# Shaping a minibinder for a PEGA domain-containing protein

The target is a PEGA domain-containing protein from Chloroflexales, possibly a single domain of it.

Target sequence: MESQSGQITISRNDERDIGIREVRVWIDAELVATLKYREQVTRSVAPGTHTVRVHNTLFGKQMEVDVAAGAHVHFSTANRSGCATSMIFLLGAGPIYIALERKEA

Starting binder sequence: NLMKLMKKMRKIIWKYLDLVSEAEQKKKAEEGEEVEEGEVYPDPILFALLAIFAPIYLYSLYRYVEKGESEEEVEKEFEKAIKKTAKEVLQ

Folding the sequences together gives this model.
């Protein structure tokens, strides 16, 4: 029986996060959340392989994960300092880079 | 004042960058495009938009500072220009 779902949680609570801007979180082809600093999202998913993608407008990163029935997989995302250069400086936004890491269970 | 106008215009820039980014990412997801797992990738379309938005932003500041146009009028015309550019990219 494949009726039992798994869960994926993506949290944005890394201490190295610059604390500004949003991170859009996609699971497969669906936008599931737009995370501000210290927010998180949890989504029930079918067992099997899924793609978690984060994007902060300038950079993105994606990871594939296999979610077993009844399993709960955790990811951490952050807007980190990065090499975003002269045009962003003119517009007053700080340098922004992105992180996405799977947390160990 | 000038600082308030600058903040408002920067918010408009990011509003439309975010809208274009979301639409682009949705289209890529629907088309099944794959990015190599574990690698951070830049979005060149969004960086190109920043390059286009920068001179529009500077010209709007010129209109406010040098030509004395009202904060409200400059903001409205700025958003109109930014929105038009964003729509052209989304086509």
């Amino acid at each position: 029986m494949e009726s039992q779902s798994g869960q994926i949680t993506i949290s944005r609570n890394d201490e190295r996060d610059i604390g500004i801007r949003e991170v859009r979180v996609w699971i497969d082809a669906e936008l599931v959340a737009t995370l501000k600093y210290r927010e998180q999202v949890t989504r029930s998913v079918a067992p099997g392989t899924h793609t978690v993608r984060v994007h902060n407008t300038l950079f993105g990163k994606q990871m594939e994960v296999d979610v077993a029935a009844g399993a709960h997989v955790h990811f951490s995302t952050a807007n980190r300092s990065g090499c975003a250069t002269s045009m962003i400086f003119l517009l007053g936004a700080g340098p922004i880079y992105i992180a996405l890491e799977r947390k160990e269970a | 004042n000038l600082m308030k106008l600058m903040k408002k215009m920067r918010k408009i820039i990011w509003k439309y960058l975010d809208l274009v980014s979301e639409a682009e990412q949705k289209k890529k997801a629907e088309e099944g495009e794959e990015v190599e797992e574990g690698e951070v990738y830049p979005d060149p379309i969004l960086f190109a938009l920043l390059a286009i938005f920068a001179p529009i932003y500077l010209y709007s500041l010129y209109r406010y500072v040098e030509k004395g146009e009202s904060e409200e009028e400059v903001e409205k015309e700025f958003e109109k220009a930014i929105k038009k550019t964003a729509k052209e990219v989304l086509q």

All structures and binding outcomes described here come from computation, and none has been measured.

## The binder's loop and its flanking helices

Glu39, in the binder's loop, only grazes the target's Gly60 and Lys61. Would p.Glu39Ala tighten or loosen the grip on the target?

Result: Neither, likely; predicted binding is about the same. Alanine grazes the same residues, which suggests that the glutamate side chain contributes little. The starting design remains the template, the best design so far, on which each mutant is built.

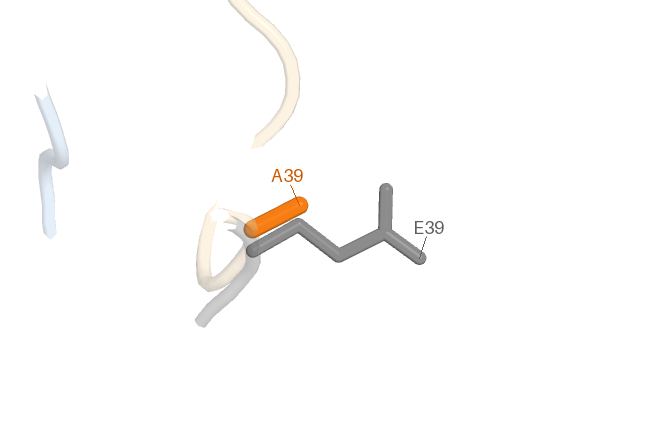
The p.Glu39Ala site in the close-up colours of gray for the old side chain, orange for the new and blue for target residues, though none is near enough to be drawn here. Throughout, dashed lines are the polar contacts of just the one model drawn; the text counts only contacts that most of the models share.

Leu17, in the binder's helix 1, makes only glancing contact with the target's Thr57. Is p.Leu17Phe worth making?

Result: Probably not; binding is predicted to fall sharply, and the template stands. The mutant cannot be placed on the target with confidence. So faint an original contact does not explain this, though a rigid aromatic ring may crowd the interface or the binder's own fold.

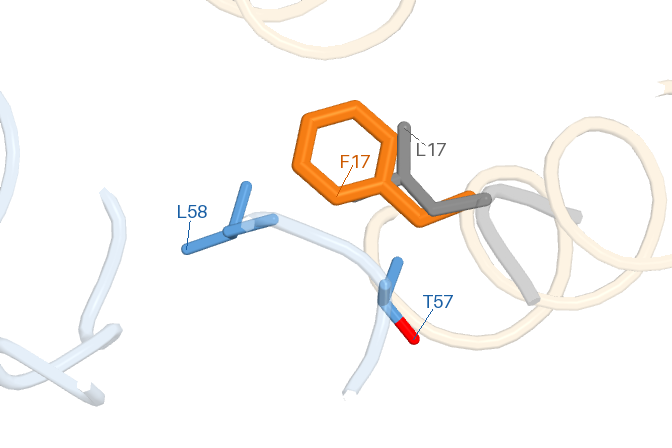
The p.Leu17Phe mutation beside the target's Thr57 and Leu58.

Leu50, in the binder's helix 2, rests against Ile88 and Leu91 on a target helix. Does the p.Leu50Glu mutant lose affinity?

Result: Yes, predicted affinity drops, so the mutation is set aside. Glutamate touches the target's Met87 and Leu91 and forms a hydrogen bond to the backbone of its Ile88. That bond probably cannot repay the cost of stripping water from a charged group among nonpolar side chains.

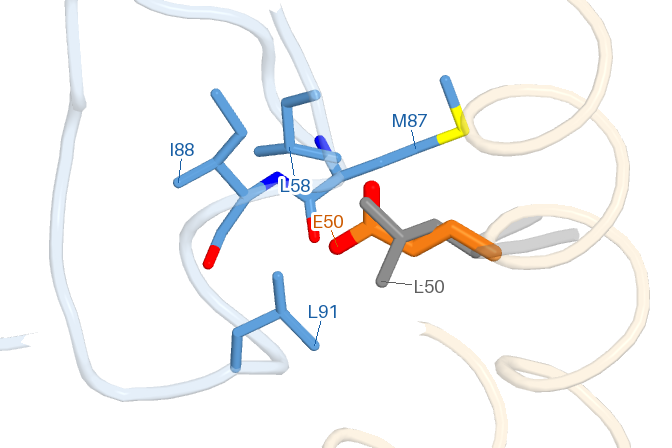
The p.Leu50Glu mutation with the target's Leu58, Met87, Ile88 and Leu91.

## The polar face of helix 1

The binder's Asp18 forms salt bridges with the target's Arg21 and Arg24 and a hydrogen bond with its Thr57, while lying near the like charge of the target's Glu22. Would p.Asp18Gln strengthen or weaken the hold?

Result: Weaken it, according to the prediction, and aspartate stays. Glutamine merely brushes the target's Glu22, Arg24 and Thr57. Removing the charge should ease any repulsion, but the lost salt bridges and hydrogen bond apparently matter more.

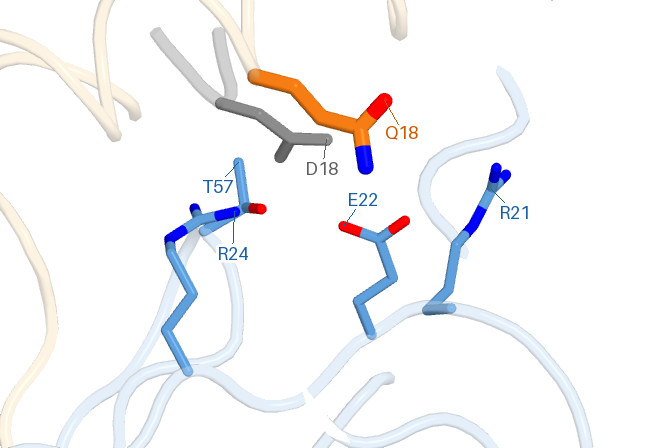
The p.Asp18Gln mutation with the target's Arg21, Glu22, Arg24 and Thr57.

The binder's Ser21 makes a hydrogen bond to the target's His55 and sits against its Thr57. Would p.Ser21Phe pay off?

Result: Probably not; weaker binding is expected, and the template is unchanged. The ring reaches the target's Arg24, Trp26, His55 and Thr57, but the hydrogen bond is gone. The binder's Glu22 and Gln25 also lose contacts, so the ring seems to gain its surface at its neighbours' expense.

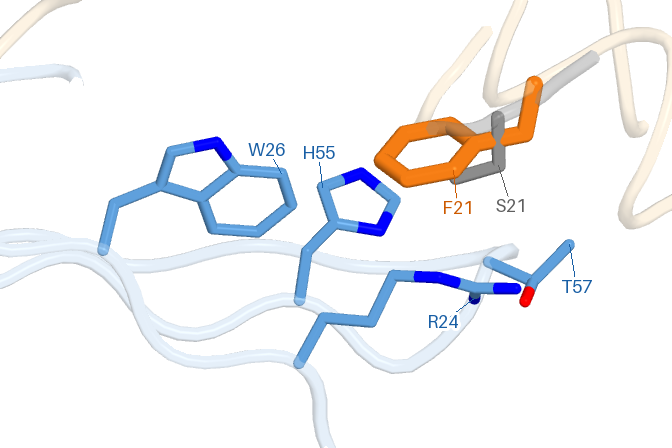
The p.Ser21Phe mutation among the target's Arg24, Trp26, His55 and Thr57.

One helical turn along, the binder's Gln25 lies against the target's Trp26 and His55, with hydrogen bonds to its Arg53 and His55. Does p.Gln25Glu cost affinity?

Result: No, it gains predicted affinity, and this mutant becomes the template. Glutamate still lies against the target's Trp26 and His55, and now forms a salt bridge with its Arg53. The likely advantage is a negative charge beside the target's arginines, added with almost no change of shape.

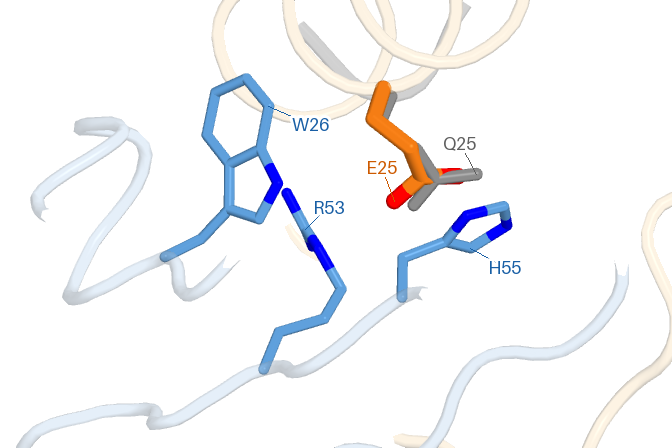
The p.Gln25Glu mutation with the target's Trp26, Arg53 and His55.

## The end of the loop and the length of helix 1

In this template, Asp43 of the binder's loop holds the target's Leu58 through a hydrogen bond between their backbones. Would p.Asp43Ser tighten or loosen the grip?

Result: Tighten it, the prediction says, and Ser43 joins Glu25 in the template. Serine keeps the backbone bond and makes a hydrogen bond to the target's His55. Aspartate also reaches that histidine in the starting design, so the bond may not be the whole explanation. A small, neutral hydroxyl is plausibly easier to bury here than a carboxylate.

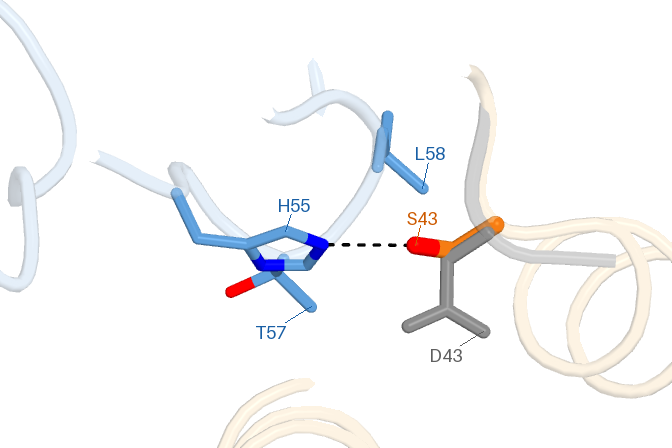
The p.Asp43Ser mutation near the target's His55, Thr57 and Leu58.

The binder's Glu22, in helix 1, only skims the target's Arg24, Trp26 and Leu31. Is p.Glu22Lys a worthwhile change?

Result: Probably not; a large fall in binding is predicted, and the mutation is dropped. Lysine retains just a faint contact with the target's Arg24, and the binder's Val40 loses touch with the target's Lys61. A positive charge facing an arginine is a plausible cause, since repulsion can act without close contact.

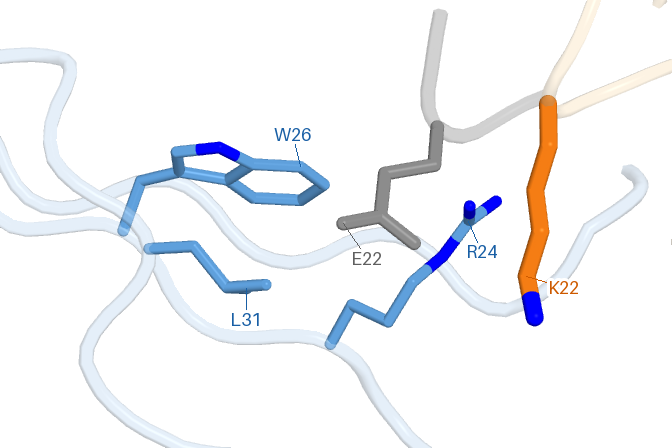
The p.Glu22Lys mutation with the target's Arg24, Trp26 and Leu31.

Earlier in helix 1, the binder's Arg10 leans on the target's Leu91. Does the p.Arg10Thr mutant give up affinity?

Result: Yes, a great deal of predicted affinity, so arginine stays. No reliable bound arrangement emerges for the mutant. Arginine's long hydrocarbon stem can cover a leucine, whereas threonine may be too short. Threonine also branches close to the backbone, which could unsettle the helix.

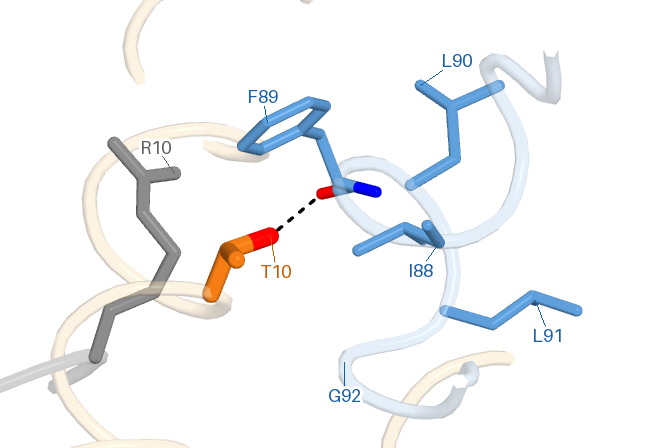
The p.Arg10Thr mutation beside the target's stretch from Ile88 to Gly92, including Leu91.

The binder's Asp18 still pairs with the target's Arg21 and Arg24 and bonds to its Thr57, close to the target's Glu22. Would p.Asp18Glu firm up or relax the hold?

Result: Relax it; modelled binding is weaker, and the template stands. Glutamate loses the salt bridges and the hydrogen bond, yet remains near the target's negative Glu22. Since glutamine also falls short, the position seems to need a carboxylate at aspartate's particular reach.

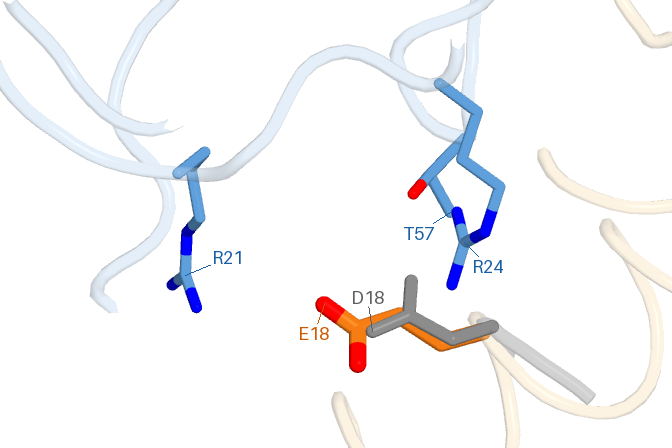
The p.Asp18Glu mutation with the target's Arg21, Arg24 and Thr57.

## Around the target's His55 and Phe59

Phe47, in the binder's helix 2, nestles against Leu58 and Phe59 in a target loop. Is p.Phe47Met worth trying?

Result: Probably not; binding is predicted to decline, and phenylalanine is kept. Methionine leaves both partners and only brushes the target's Met87. Some contacts form elsewhere, but the binder's Val40 loses the target's Phe59, and the binder's Asp18 loses its salt bridge to the target's Arg24. The broad, flat ring probably steadies this region in a way that a flexible chain cannot.

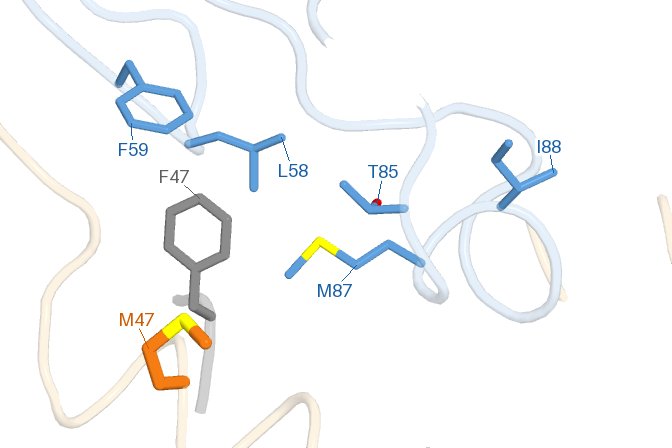
The p.Phe47Met mutation with the target's Leu58, Phe59, Thr85, Met87 and Ile88.

Val40, in the binder's loop, fits against the target's Phe59, Lys61, Tyr97 and Ile98. Does affinity suffer with p.Val40Tyr?

Result: Yes, predicted affinity falls steeply, and the template keeps valine. Tyrosine touches the target's Phe59 and Tyr97 but loses its Lys61 and Ile98, while the binder's Val35 slips off the target's Gln62. The ring is probably too large for the niche that valine fills.

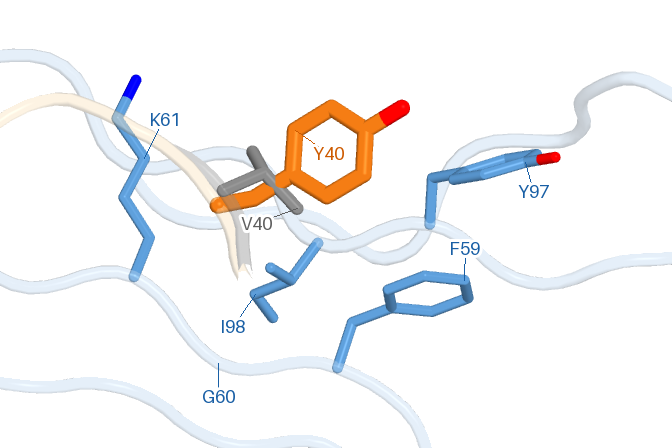
The p.Val40Tyr mutation among the target's Phe59, Gly60, Lys61, Tyr97 and Ile98.

In the current template, the binder's Ser21 makes hydrogen bonds to the target's Arg24 and His55 and touches its Thr57. Would p.Ser21Asn tighten or loosen the grip?

Result: Loosen it greatly, by prediction, so serine stays. Asparagine keeps the bond to the target's His55 and the contact with its Thr57, but loses the bond to its Arg24. Together with the phenylalanine mutant, this suggests a site suited to a small hydroxyl, although the contacts do not fully explain so large a loss.

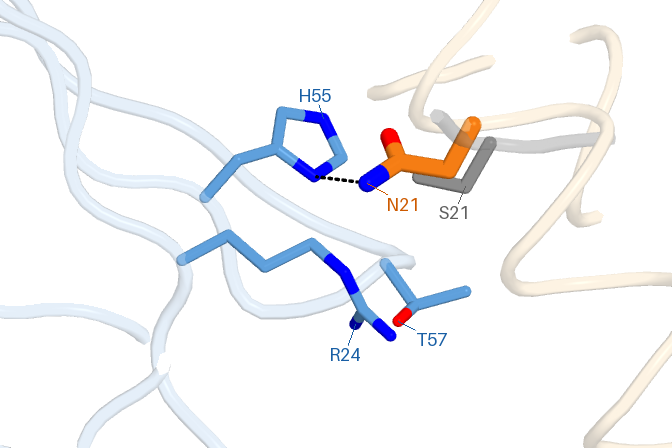
The p.Ser21Asn mutation with the target's Arg24, His55 and Thr57.

## The faces of helices 1 and 2

Ala54, in the binder's helix 2, has only slight contact with the target's Leu91. Is there anything to gain from p.Ala54Ile?

Result: Not for binding; little change is expected, and the template is retained. Isoleucine settles against the target's Leu91, while the binder's Trp14 loses contact with the target's Leu58. The gain and the loss may simply cancel.

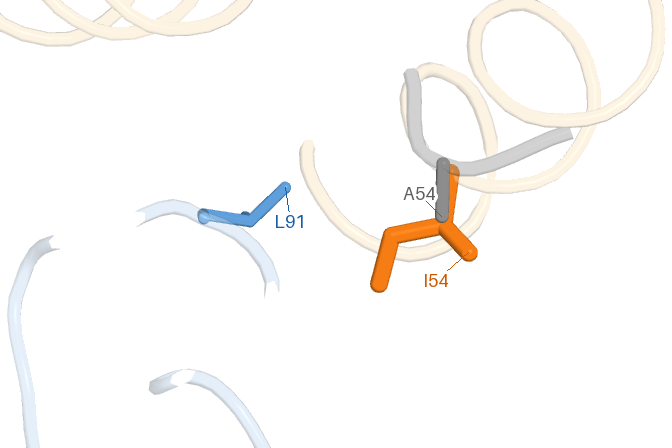
The p.Ala54Ile mutation beside the target's Leu91.

Back in helix 1, the binder's Glu22 remains at the fringe of the target's Arg24, Trp26 and Leu31. Does the p.Glu22Ile mutant lose affinity?

Result: No, predicted affinity rises, and Ile22 enters the template alongside Glu25 and Ser43. Isoleucine lies against the target's Arg24. The binder's Glu25 moves its salt bridge from the target's Arg53 to that same Arg24 and gains a hydrogen bond to the target's Trp26. A nonpolar side chain probably supports the arginine without the repulsion that lysine would bring, and may help it pair with the binder's Glu25.

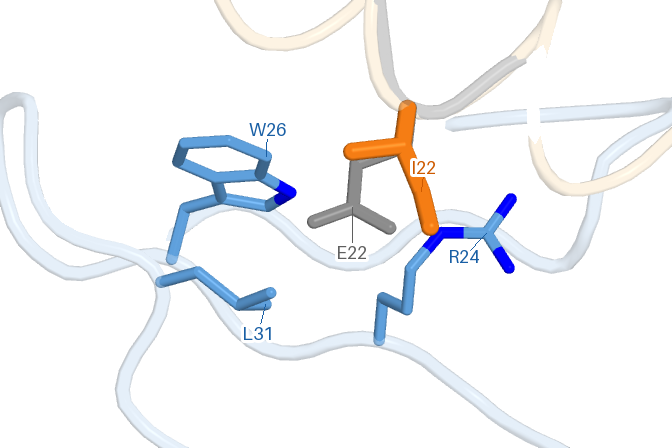
The p.Glu22Ile mutation with the target's Arg24, Trp26 and Leu31.

Trp14, also in the binder's helix 1, spreads across the target's Arg21, Thr57, Leu58 and Ala93. Would p.Trp14Ala strengthen or weaken the hold?

Result: Weaken it severely, in the prediction, and tryptophan stays. The mutant has no trustworthy modelled position on the target. The large indole ring spans separate target loops and probably acts as an anchor, which alanine's methyl group cannot replace.

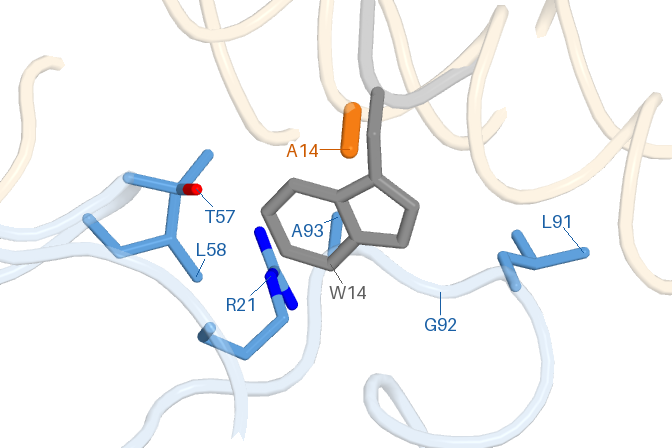
The p.Trp14Ala mutation with the target's Arg21, Thr57, Leu58, Leu91, Gly92 and Ala93.

In this template, the binder's Ala54 sits against the target's Met87. Is p.Ala54Leu worth making?

Result: Not for binding; the prediction is about level, and the template is unchanged. Leucine touches the target's Leu90 instead. As with isoleucine, extra nonpolar bulk here seems to trade one contact for another.

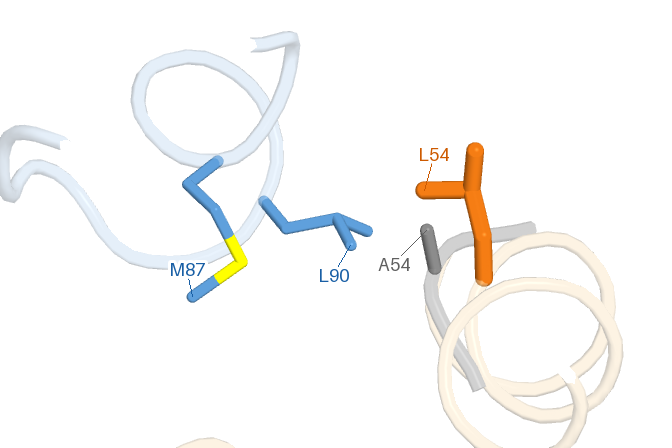
The p.Ala54Leu mutation with the target's Met87 and Leu90.

## What this target wants from a binder

The best design overall carries p.Glu22Ile, p.Gln25Glu and p.Asp43Ser. It is predicted to bind far better than the starting design, and its interface is modelled with confidence.

Final binder sequence: NLMKLMKKMRKIIWKYLDLVSIAEEKKKAEEGEEVEEGEVYPSPILFALLAIFAPIYLYSLYRYVEKGESEEEVEKEFEKAIKKTAKEVLQ

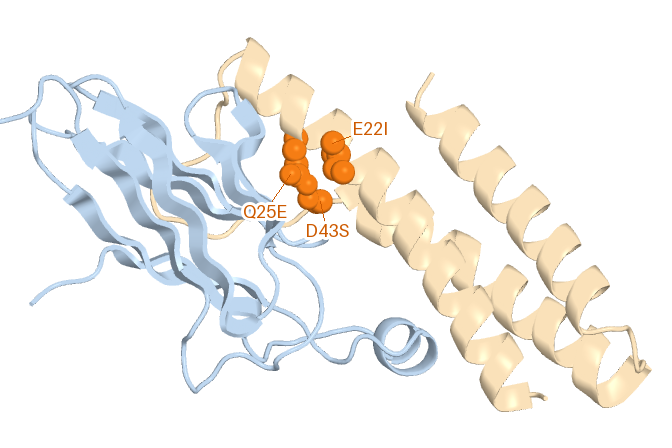
The whole final complex, with the target pale blue, the binder pale orange and the side chains that differ from the start as orange spheres.

On the target's nonpolar surfaces, the predictions favor side chains of matching shape. The binder's Trp14 and Phe47 supply large rings around the target's Leu58, and its compact Val40 fits by the target's Phe59 and Tyr97. The binder's Leu50 and the long Arg10 cover the target's Ile88 and Leu91, respectively.

Around the target's Arg21, Arg24 and His55, the predictions favor precisely placed polar groups with nonpolar support. In the binder, that means a short carboxylate at 18, glutamate at 25, small hydroxyls at 21 and 43, and isoleucine at 22. The binder's loop also pairs its backbone with the target's Leu58, Gly60 and Gln62, contacts present in both the starting and final designs.

The changes to avoid in the binder, by these predictions, are a positive charge at 22, a negative charge at 50, larger side chains at 17, 18, 21 or 40, and smaller ones at 10, 14 or 47. Positions 39 and 54 tolerate the substitutions tried, with no predicted gain in binding.